Interviewer: What surface of the target does the binder cover?

Designer: A patch of helices and adjoining loops on a glutaredoxin domain-containing protein from Hydroidolina. The binder is a nanobody. Every structure and binding outcome here is computed, not measured.

Interviewer: Here are the sequences, numbered straight along each chain rather than by an antibody scheme.

Target: MGNTLTNTSTSSTHIDEKINTNCIVVYSTTVCGFCTKAKRLMDEMGLQYSVVEIDRLSPSEGGVVSRSLTEKTNMRTVPQIFINGNLIGGYSELIALQRTGNLLRRVAECDVNCSK

Starting nanobody: QVQLVESGGGLVQTGGSLRLSCAASGRTSDLAFMGWFRQAPGKEREFVSSIYWKGPIQFYANSVKGRFTISRDNAKNTVYLQMNSLKAEDTAVYYCAAMTTVRGALTGKSTYLYWGQGTQVTVSS

In silico complex, binder last:
């Protein structure tokens, strides 16, 4: 029990750690069209973001991450996008923020470290 | 890769105005933000203002809102800081800063990778 199974008990902590140490985090799958659109938009804007491709995790890890996300956000779909530790939603919410100029204003409020 | 050169600093009386310029050269095609920080004697370098290179978004520290205006000329790779209604508290070395990838807080000095050498602004009564 002590040398390997602790990995699964820390999945929700891992999500919290990732969203609180990275300004933008995208939970994604590699085959999701709206995930691709979200990533393309942020690339075009010059934004750096961290991506978790859930379909590239092991089946057990992917299942735990998906369940933990659903419990945390009450969303079952991808993409799930976090800025400064807060869920903004999926692609529809991202593009709405971009259109109103509020996406960059939210990014400006990030207090997480930028790596050197 | 990117070099920044400030100009326009000097001595001015309280209530006066100055315009700072910062010209960028080198690999400027990927600029995302340029802006200004300042450092008064004995204090930490603090954010003043920044402007997004690819759209109409600007940010200002609360202490300068309404008095300072940041603008840009993309053809000249230059950012400007118009400083009006200057106060003694604005006395500082002003540094131009730039980033090519938006990696975190836009007002944090650690987010900006490129820096100029600074230009002195002194406001006297």
């Amino acid at each position: 029990m002590g040398n390997t199974l602790t990995n699964t008990s820390t999945s929700s902590t891992h999500i919290d750690e990732k969203i609180n140490t990275n300004c933008i985090v995208v939970y994604s799958t590699t085959v999701c069209g709206f995930c691709t659109k979200a990533k393309r938009l942020m690339d075009e804007m010059g934004l750096q973001y961290s991506v978790v491709e859930i379909d590239r995790l092991s089946p057990s890890e992917g299942g735990v991450v998906s369940r933990s996300l659903t419990e945390k956000t009450n969303m079952r779909t991808v993409p799930q996008i976090f800025i400064n530790g807060n869920l903004i939603g999926g692609y529809s919410e991202l593009i709405a923020l971009q259109r109103t100029g509020n996406l960059l204003r939210r990014v400006a409020e990030c207090d997480v470290n930028c790596s050197k | 890769q990117v070099q920044l050169v400030e100009s326009g600093g000097g001595l001015v009386q309280t209530g006066g105005s100055l315009r700072l310029s910062c010209a960028a050269s080198g690999r400027t095609s990927d600029l995302a933000f340029m802006g200004w920080f300042r450092q008064a004697p004995g204090k930490e370098r603090e954010f003043v203002s920044s402007i997004y290179w690819k759209g109409p978004i600007q940010f200002y520290a609360n202490s300068v809102k309404g008095r300072f205006t940041i603008s840009r000329d993309n053809a000249k790779n230059t950012v400007y800081l118009q400083m009006n209604s200057l106060k003694a508290e604005d006395t500082a070395v002003y540094y131009c800063a730039a980033m090519t990838t938006v990696r975190g807080a836009l007002t944090g000095k650690s987010t900006y990778l490129y820096w100029g050498q600074g230009t002195q602004v002194t406001v006297s009564s």

The first candidate puts histidine in place of the binder's Tyr52 and isoleucine in place of Phe59, both in CDR2. Tyr52 hydrogen-bonds to the backbone of target Met45 and touches target Leu104, while Phe59 lies against target Arg105 and Ala108. How does that look for binding?

Designer: Poor; predicted binding deteriorates, with no reliable pose. Histidine may fall short of the backbone, and isoleucine lacks a flat ring face, but either edit could be responsible.

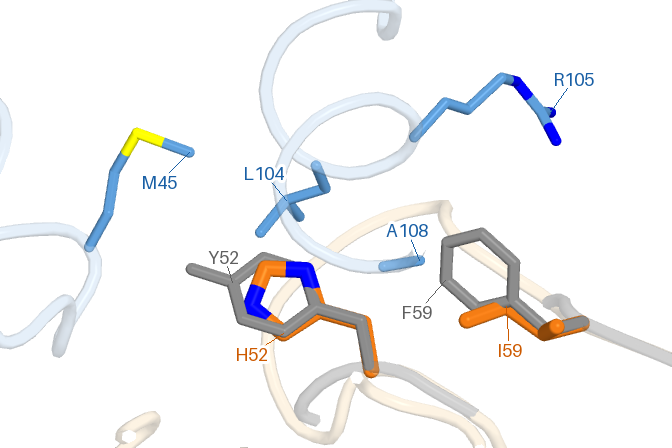
Histidine for Tyr52 and isoleucine for Phe59 near target Met45, Leu104, Arg105 and Ala108, with old side chains gray, new ones orange and target residues blue. These views use one predicted model apiece and draw its polar contacts as dashes; the text goes by what most predictions agree on, which may be fewer bonds.

Interviewer: Take glutamate in place of Phe59 and methionine in place of Leu106, a CDR3 residue touching target Ala108. Is binding increased, decreased or unchanged?

Designer: Decreased, by prediction, and the placement is uncertain. Glutamate might seem suited to target Arg105, but it probably gives up useful nonpolar contact.

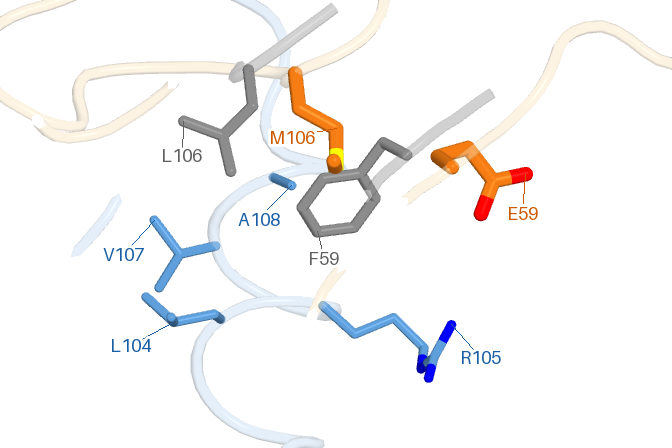
Glutamate for Phe59 and methionine for Leu106 near target Leu104, Arg105 and Ala108.

Interviewer: Is serine in place of Tyr52, with valine in place of Leu106, an improvement?

Designer: No, a predicted regression, without a settled pose. Both side chains shrink and may no longer reach target Met45, Leu104 and Ala108.

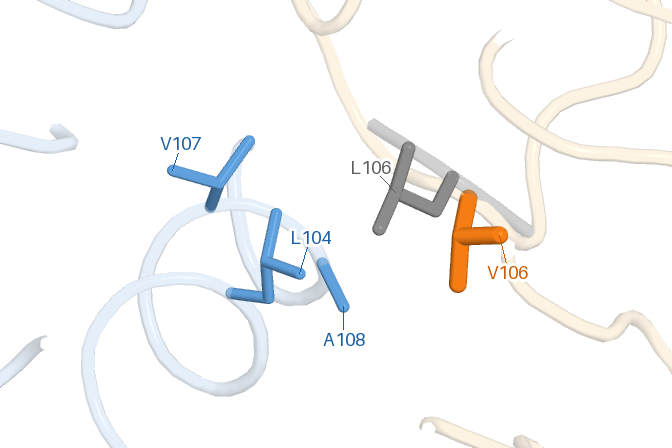
Valine for Leu106 near target Leu104, Val107 and Ala108.

Interviewer: Next is serine in place of Asp30, a CDR1 residue with no lasting target contact, and leucine in place of Thr101, which meets target Gln48 from CDR3. How does it rank?

Designer: Above the starting design in predicted binding, so it becomes the running best. Ser30 makes no lasting contact either, and Leu101 still meets Gln48. Leucine may cover more of that glutamine, though the credit belongs to the pair.

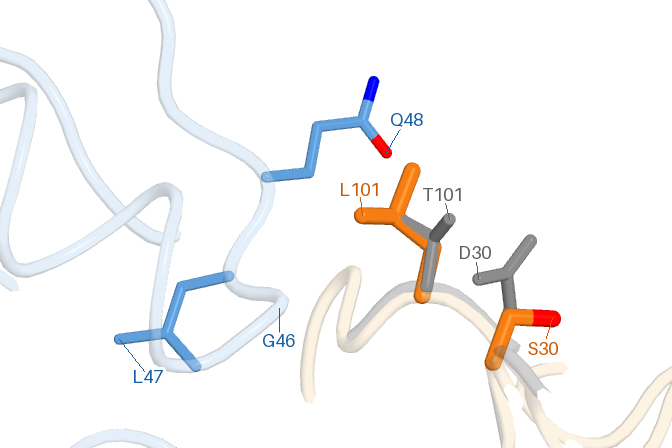
Leucine for Thr101 and serine for Asp30, with target Gly46, Leu47 and Gln48.

Interviewer: What's methionine in place of Tyr52 likely to do, along with arginine in place of Ile57, which touches target Gly101 and Leu104 from CDR2?

Designer: Likely diminish binding sharply, and no dependable pose emerges. Methionine cannot reproduce tyrosine's hydrogen bond, and arginine brings charge to a nonpolar contact.

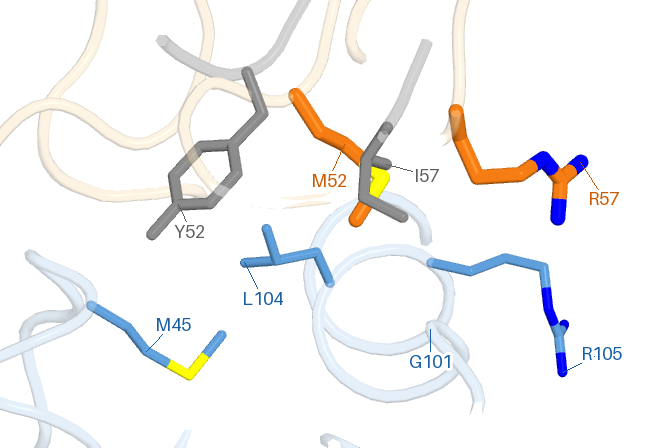
Methionine for Tyr52 and arginine for Ile57 near target Met45, Gly101 and Leu104.

Interviewer: How does lysine in place of Tyr52 look, with phenylalanine in place of Leu106, beside target Ala108?

Designer: Very poor; predicted binding falls steeply and the arrangement is unresolved. Lysine can donate a hydrogen bond but lacks the ring, and phenylalanine may be too bulky at 106.

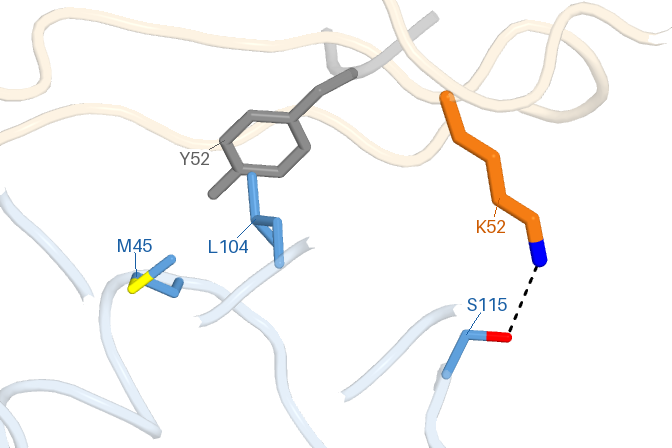
Lysine for Tyr52 near target Met45 and Leu104.

Interviewer: Classify phenylalanine in place of Tyr52, plus glutamine in place of Lys54, a CDR2 residue grazing target Glu44, Met45 and Gly46.

Designer: Greatly decreased in the prediction, with no trustworthy pose. Phenylalanine keeps the ring and drops only the hydroxyl, suggesting the bond to Met45 matters. Losing lysine's charge near Glu44 could also contribute.

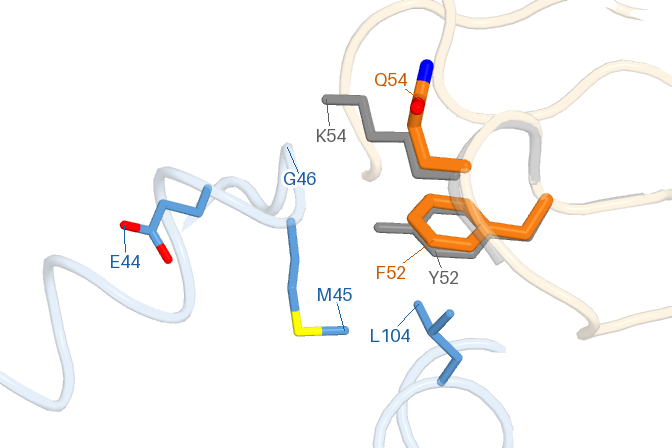
Phenylalanine for Tyr52 and glutamine for Lys54 near target Glu44, Met45, Gly46 and Leu104.

Interviewer: Does valine in place of Thr107, with glycine in place of Ser110, improve things? Neither CDR3 residue keeps a hold on the target.

Designer: No, a large predicted regression, leaving the binder's position in doubt. The contacts don't explain it; perhaps these residues support the loop's shape.

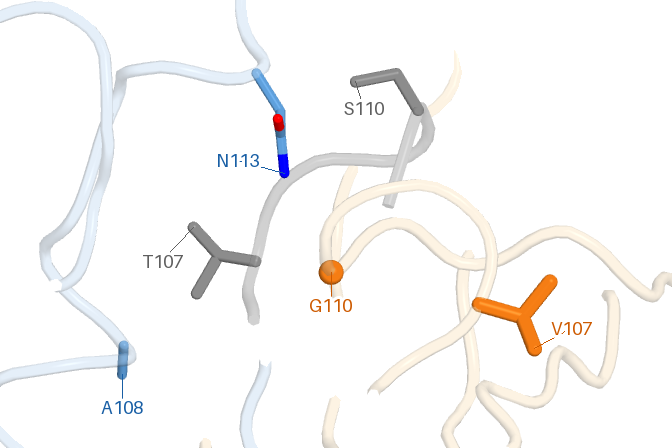
Valine for Thr107 and glycine for Ser110, with target Ala108 and Asn113.

Interviewer: Where would you rank glutamate in place of Phe59 with aspartate in place of Arg103? That CDR3 arginine touches and hydrogen-bonds to target Gln48.

Designer: Far below the running best in predicted binding, with no clear docking. Both candidates carrying Glu59 lose, which points toward the missing ring, although the charge reversal at 103 may add to it.

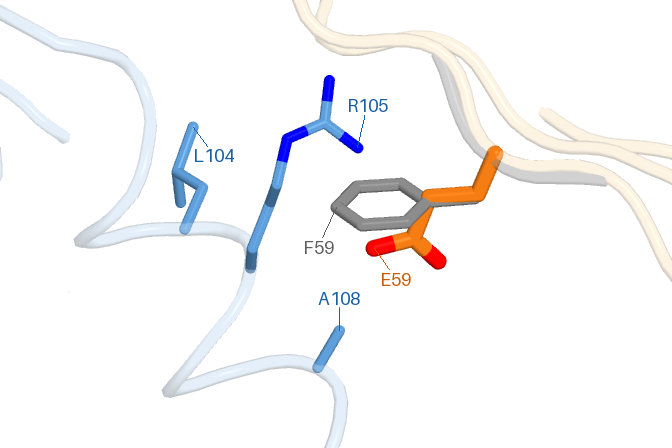
Glutamate for Phe59 near target Leu104, Arg105 and Ala108.

Interviewer: What about methionine in place of Leu101, on target Gln48, and serine in place of the binder's Gly104, which brushes target Cys23, Val107 and Cys110?

Designer: They likely weaken binding a great deal, and the pose is unreliable. Methionine is more flexible than leucine, while serine may crowd the loop or disfavor a backbone turn that glycine allows.

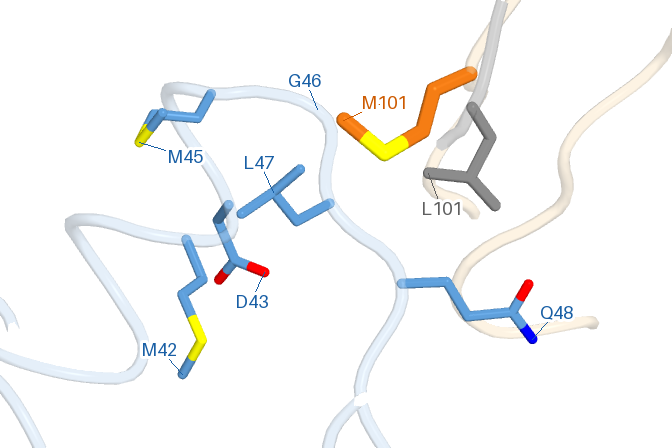
Methionine for Leu101 near target Gly46, Leu47 and Gln48.

Interviewer: How does threonine in place of Arg103 look, with arginine in place of the binder's Gly108? The former bonds to target Gln48; the latter, also in CDR3, has no regular contact.

Designer: Promising: predicted binding improves, and this is the new running best. Thr103 touches Gln48 without the hydrogen bond, so that bond appears dispensable. Arg108 reaches target Cys114, and its length may usefully extend the interface.

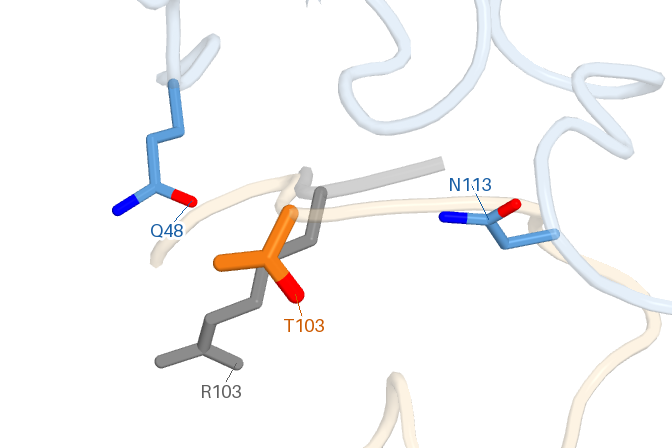
Threonine for Arg103, with target Gln48 and Asn113.

Interviewer: Classify valine in place of Ala32 in CDR1, with glutamine in place of Gly55 in CDR2. Neither old residue consistently meets the target.

Designer: Predicted binding is increased, and both edits carry forward. Val32 rests against target Gly46 and Gln55 skims target Gln98, although Ile57 loses its contact with target Leu104. Valine plausibly fills space beside a residue that has no side chain.

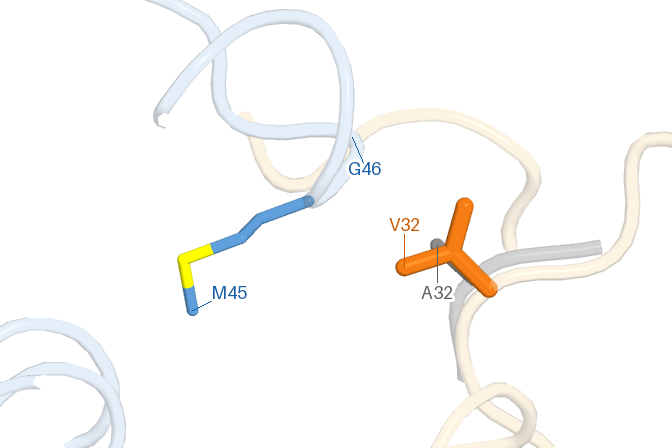
Valine for Ala32 near target Met45 and Gly46.

Interviewer: Now glutamate in place of Lys54, which lies against target Met45, and isoleucine in place of Val102. That CDR3 valine touches target Leu47 and makes backbone-to-backbone hydrogen bonds with target Gly46 and Gln48. An improvement?

Designer: No, a severe predicted regression, with no convincing pose. Isoleucine's extra carbon could disturb the backbone pairing, or glutamate could be repelled by target Glu44.

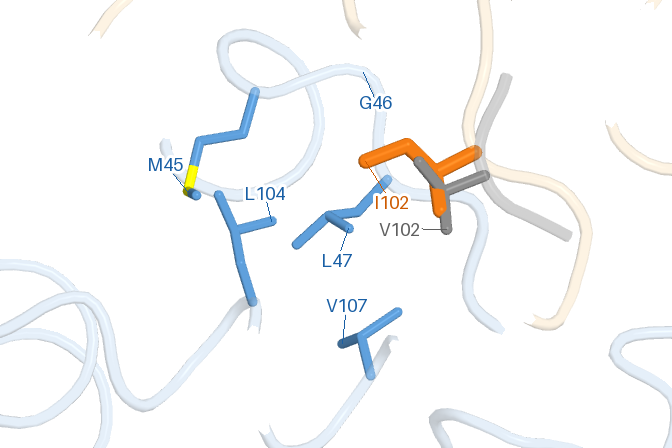
Isoleucine for Val102 near target Gly46, Leu47, Leu104 and Val107.

Interviewer: How do you rank asparagine in place of both Phe33 and Arg108? Phe33, in CDR1, touches target Leu104, and Arg108 now only grazes target Cys110, Asp111, Asn113 and Cys114.

Designer: About level in predicted binding, so the running best stays. Neither asparagine holds a contact, but Ile57 regains Leu104, which may compensate. Neither old side chain seems essential here.

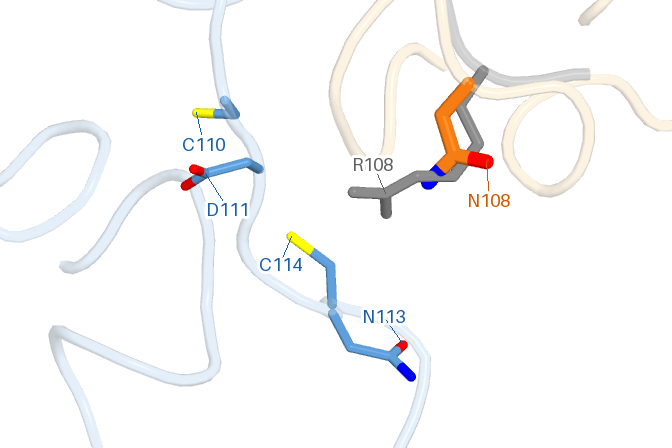
Asparagine for Arg108 near target Cys110, Asp111, Asn113 and Cys114.

Interviewer: What's glutamate in place of Leu106 likely to do, with alanine in place of Leu113? Leu106 touches target Ala108 and now pairs with its backbone; Leu113, in CDR3, has no stable contact.

Designer: Likely enhance binding, making this the running best. Glu106 lies along target Leu104, Val107 and Ala108 and hydrogen-bonds to Ala108's backbone, while Ala113 stays uninvolved. Ile57 recovers target Leu104, the binder's Ala105 meets target Ala108, and Arg108 bonds to the backbone of target Cys110. The pair may help CDR3 seat more closely.

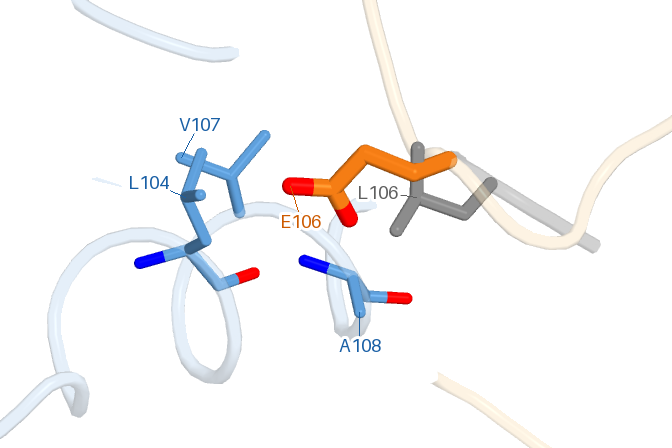
Glutamate for Leu106 near target Leu104, Val107 and Ala108.

Interviewer: How does aspartate in place of that Glu106 look, with glutamate in place of Tyr52, still engaging target Met45 and Leu104?

Designer: Very poor; predicted binding drops heavily, without a credible pose. Aspartate is one carbon shorter and may lose reach. Charged glutamate at 52 has no ring and would not normally donate a hydrogen bond.

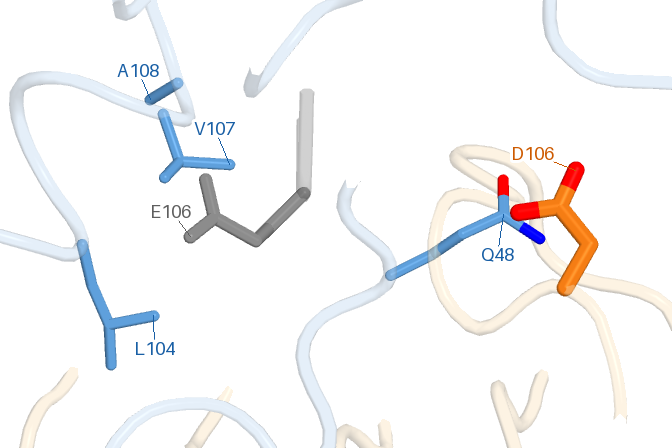
Aspartate for Glu106 near target Leu104, Val107 and Ala108.

Interviewer: Classify tyrosine in place of Phe59, now against target Leu104, Arg105 and Ala108, with leucine in place of the binder's Gly104, which skims target Cys23 and Val107.

Designer: Strongly decreased in the prediction, with the placement undetermined. Leucine may not fit where glycine sits, as suspected for serine, or tyrosine's hydroxyl may lack room.

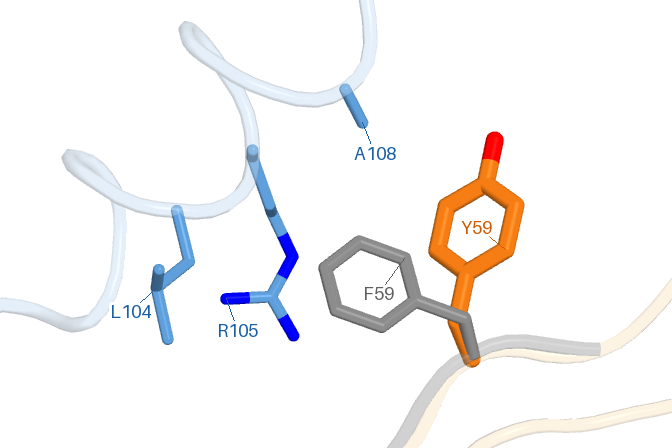
Tyrosine for Phe59 near target Leu104, Arg105 and Ala108.

Interviewer: Which design is best overall?

Designer: The one combining Ser30, Val32, Gln55, Leu101, Thr103, Glu106, Arg108 and Ala113. Its predicted binding is far better than the start's, and its interface is modelled with confidence.

Final nanobody: QVQLVESGGGLVQTGGSLRLSCAASGRTSSLVFMGWFRQAPGKEREFVSSIYWKQPIQFYANSVKGRFTISRDNAKNTVYLQMNSLKAEDTAVYYCAAMTLVTGAETRKSTYAYWGQGTQVTVSS

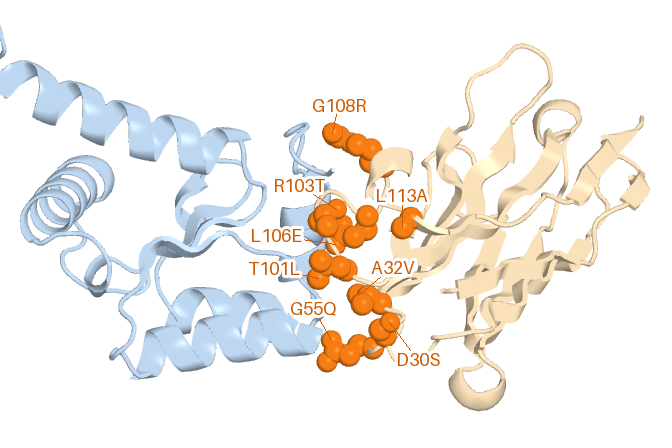
The whole final complex, with the target pale blue, the binder pale orange and side chains that differ from the start as orange spheres.

Interviewer: So what does this target want from a binder?

Designer: The predictions favor hydrogen bonds to its backbone, surrounded by close nonpolar contact. Tyr52 offers a hydroxyl to target Met45 and a ring to target Leu104, while Phe59 and Ile57 help cover the helix bearing that leucine. Val102 pairs its backbone with target Gly46 and Gln48.

Around that core, they favor small, nonpolar Val32 by target Gly46, leucine at 101 and compact threonine at 103 against target Gln48, and glutamate at 106 reaching the backbone of target Ala108. The binder's Phe33 and Arg108 add contacts but look more negotiable.

They disfavor every tested replacement of the binder's Tyr52, Phe59, Lys54 and Gly104, along with arginine at 57, isoleucine at 102, aspartate at 103 or 106, and valine at 107 with glycine at 110. All edits come in pairs, so each single-position preference remains an inference.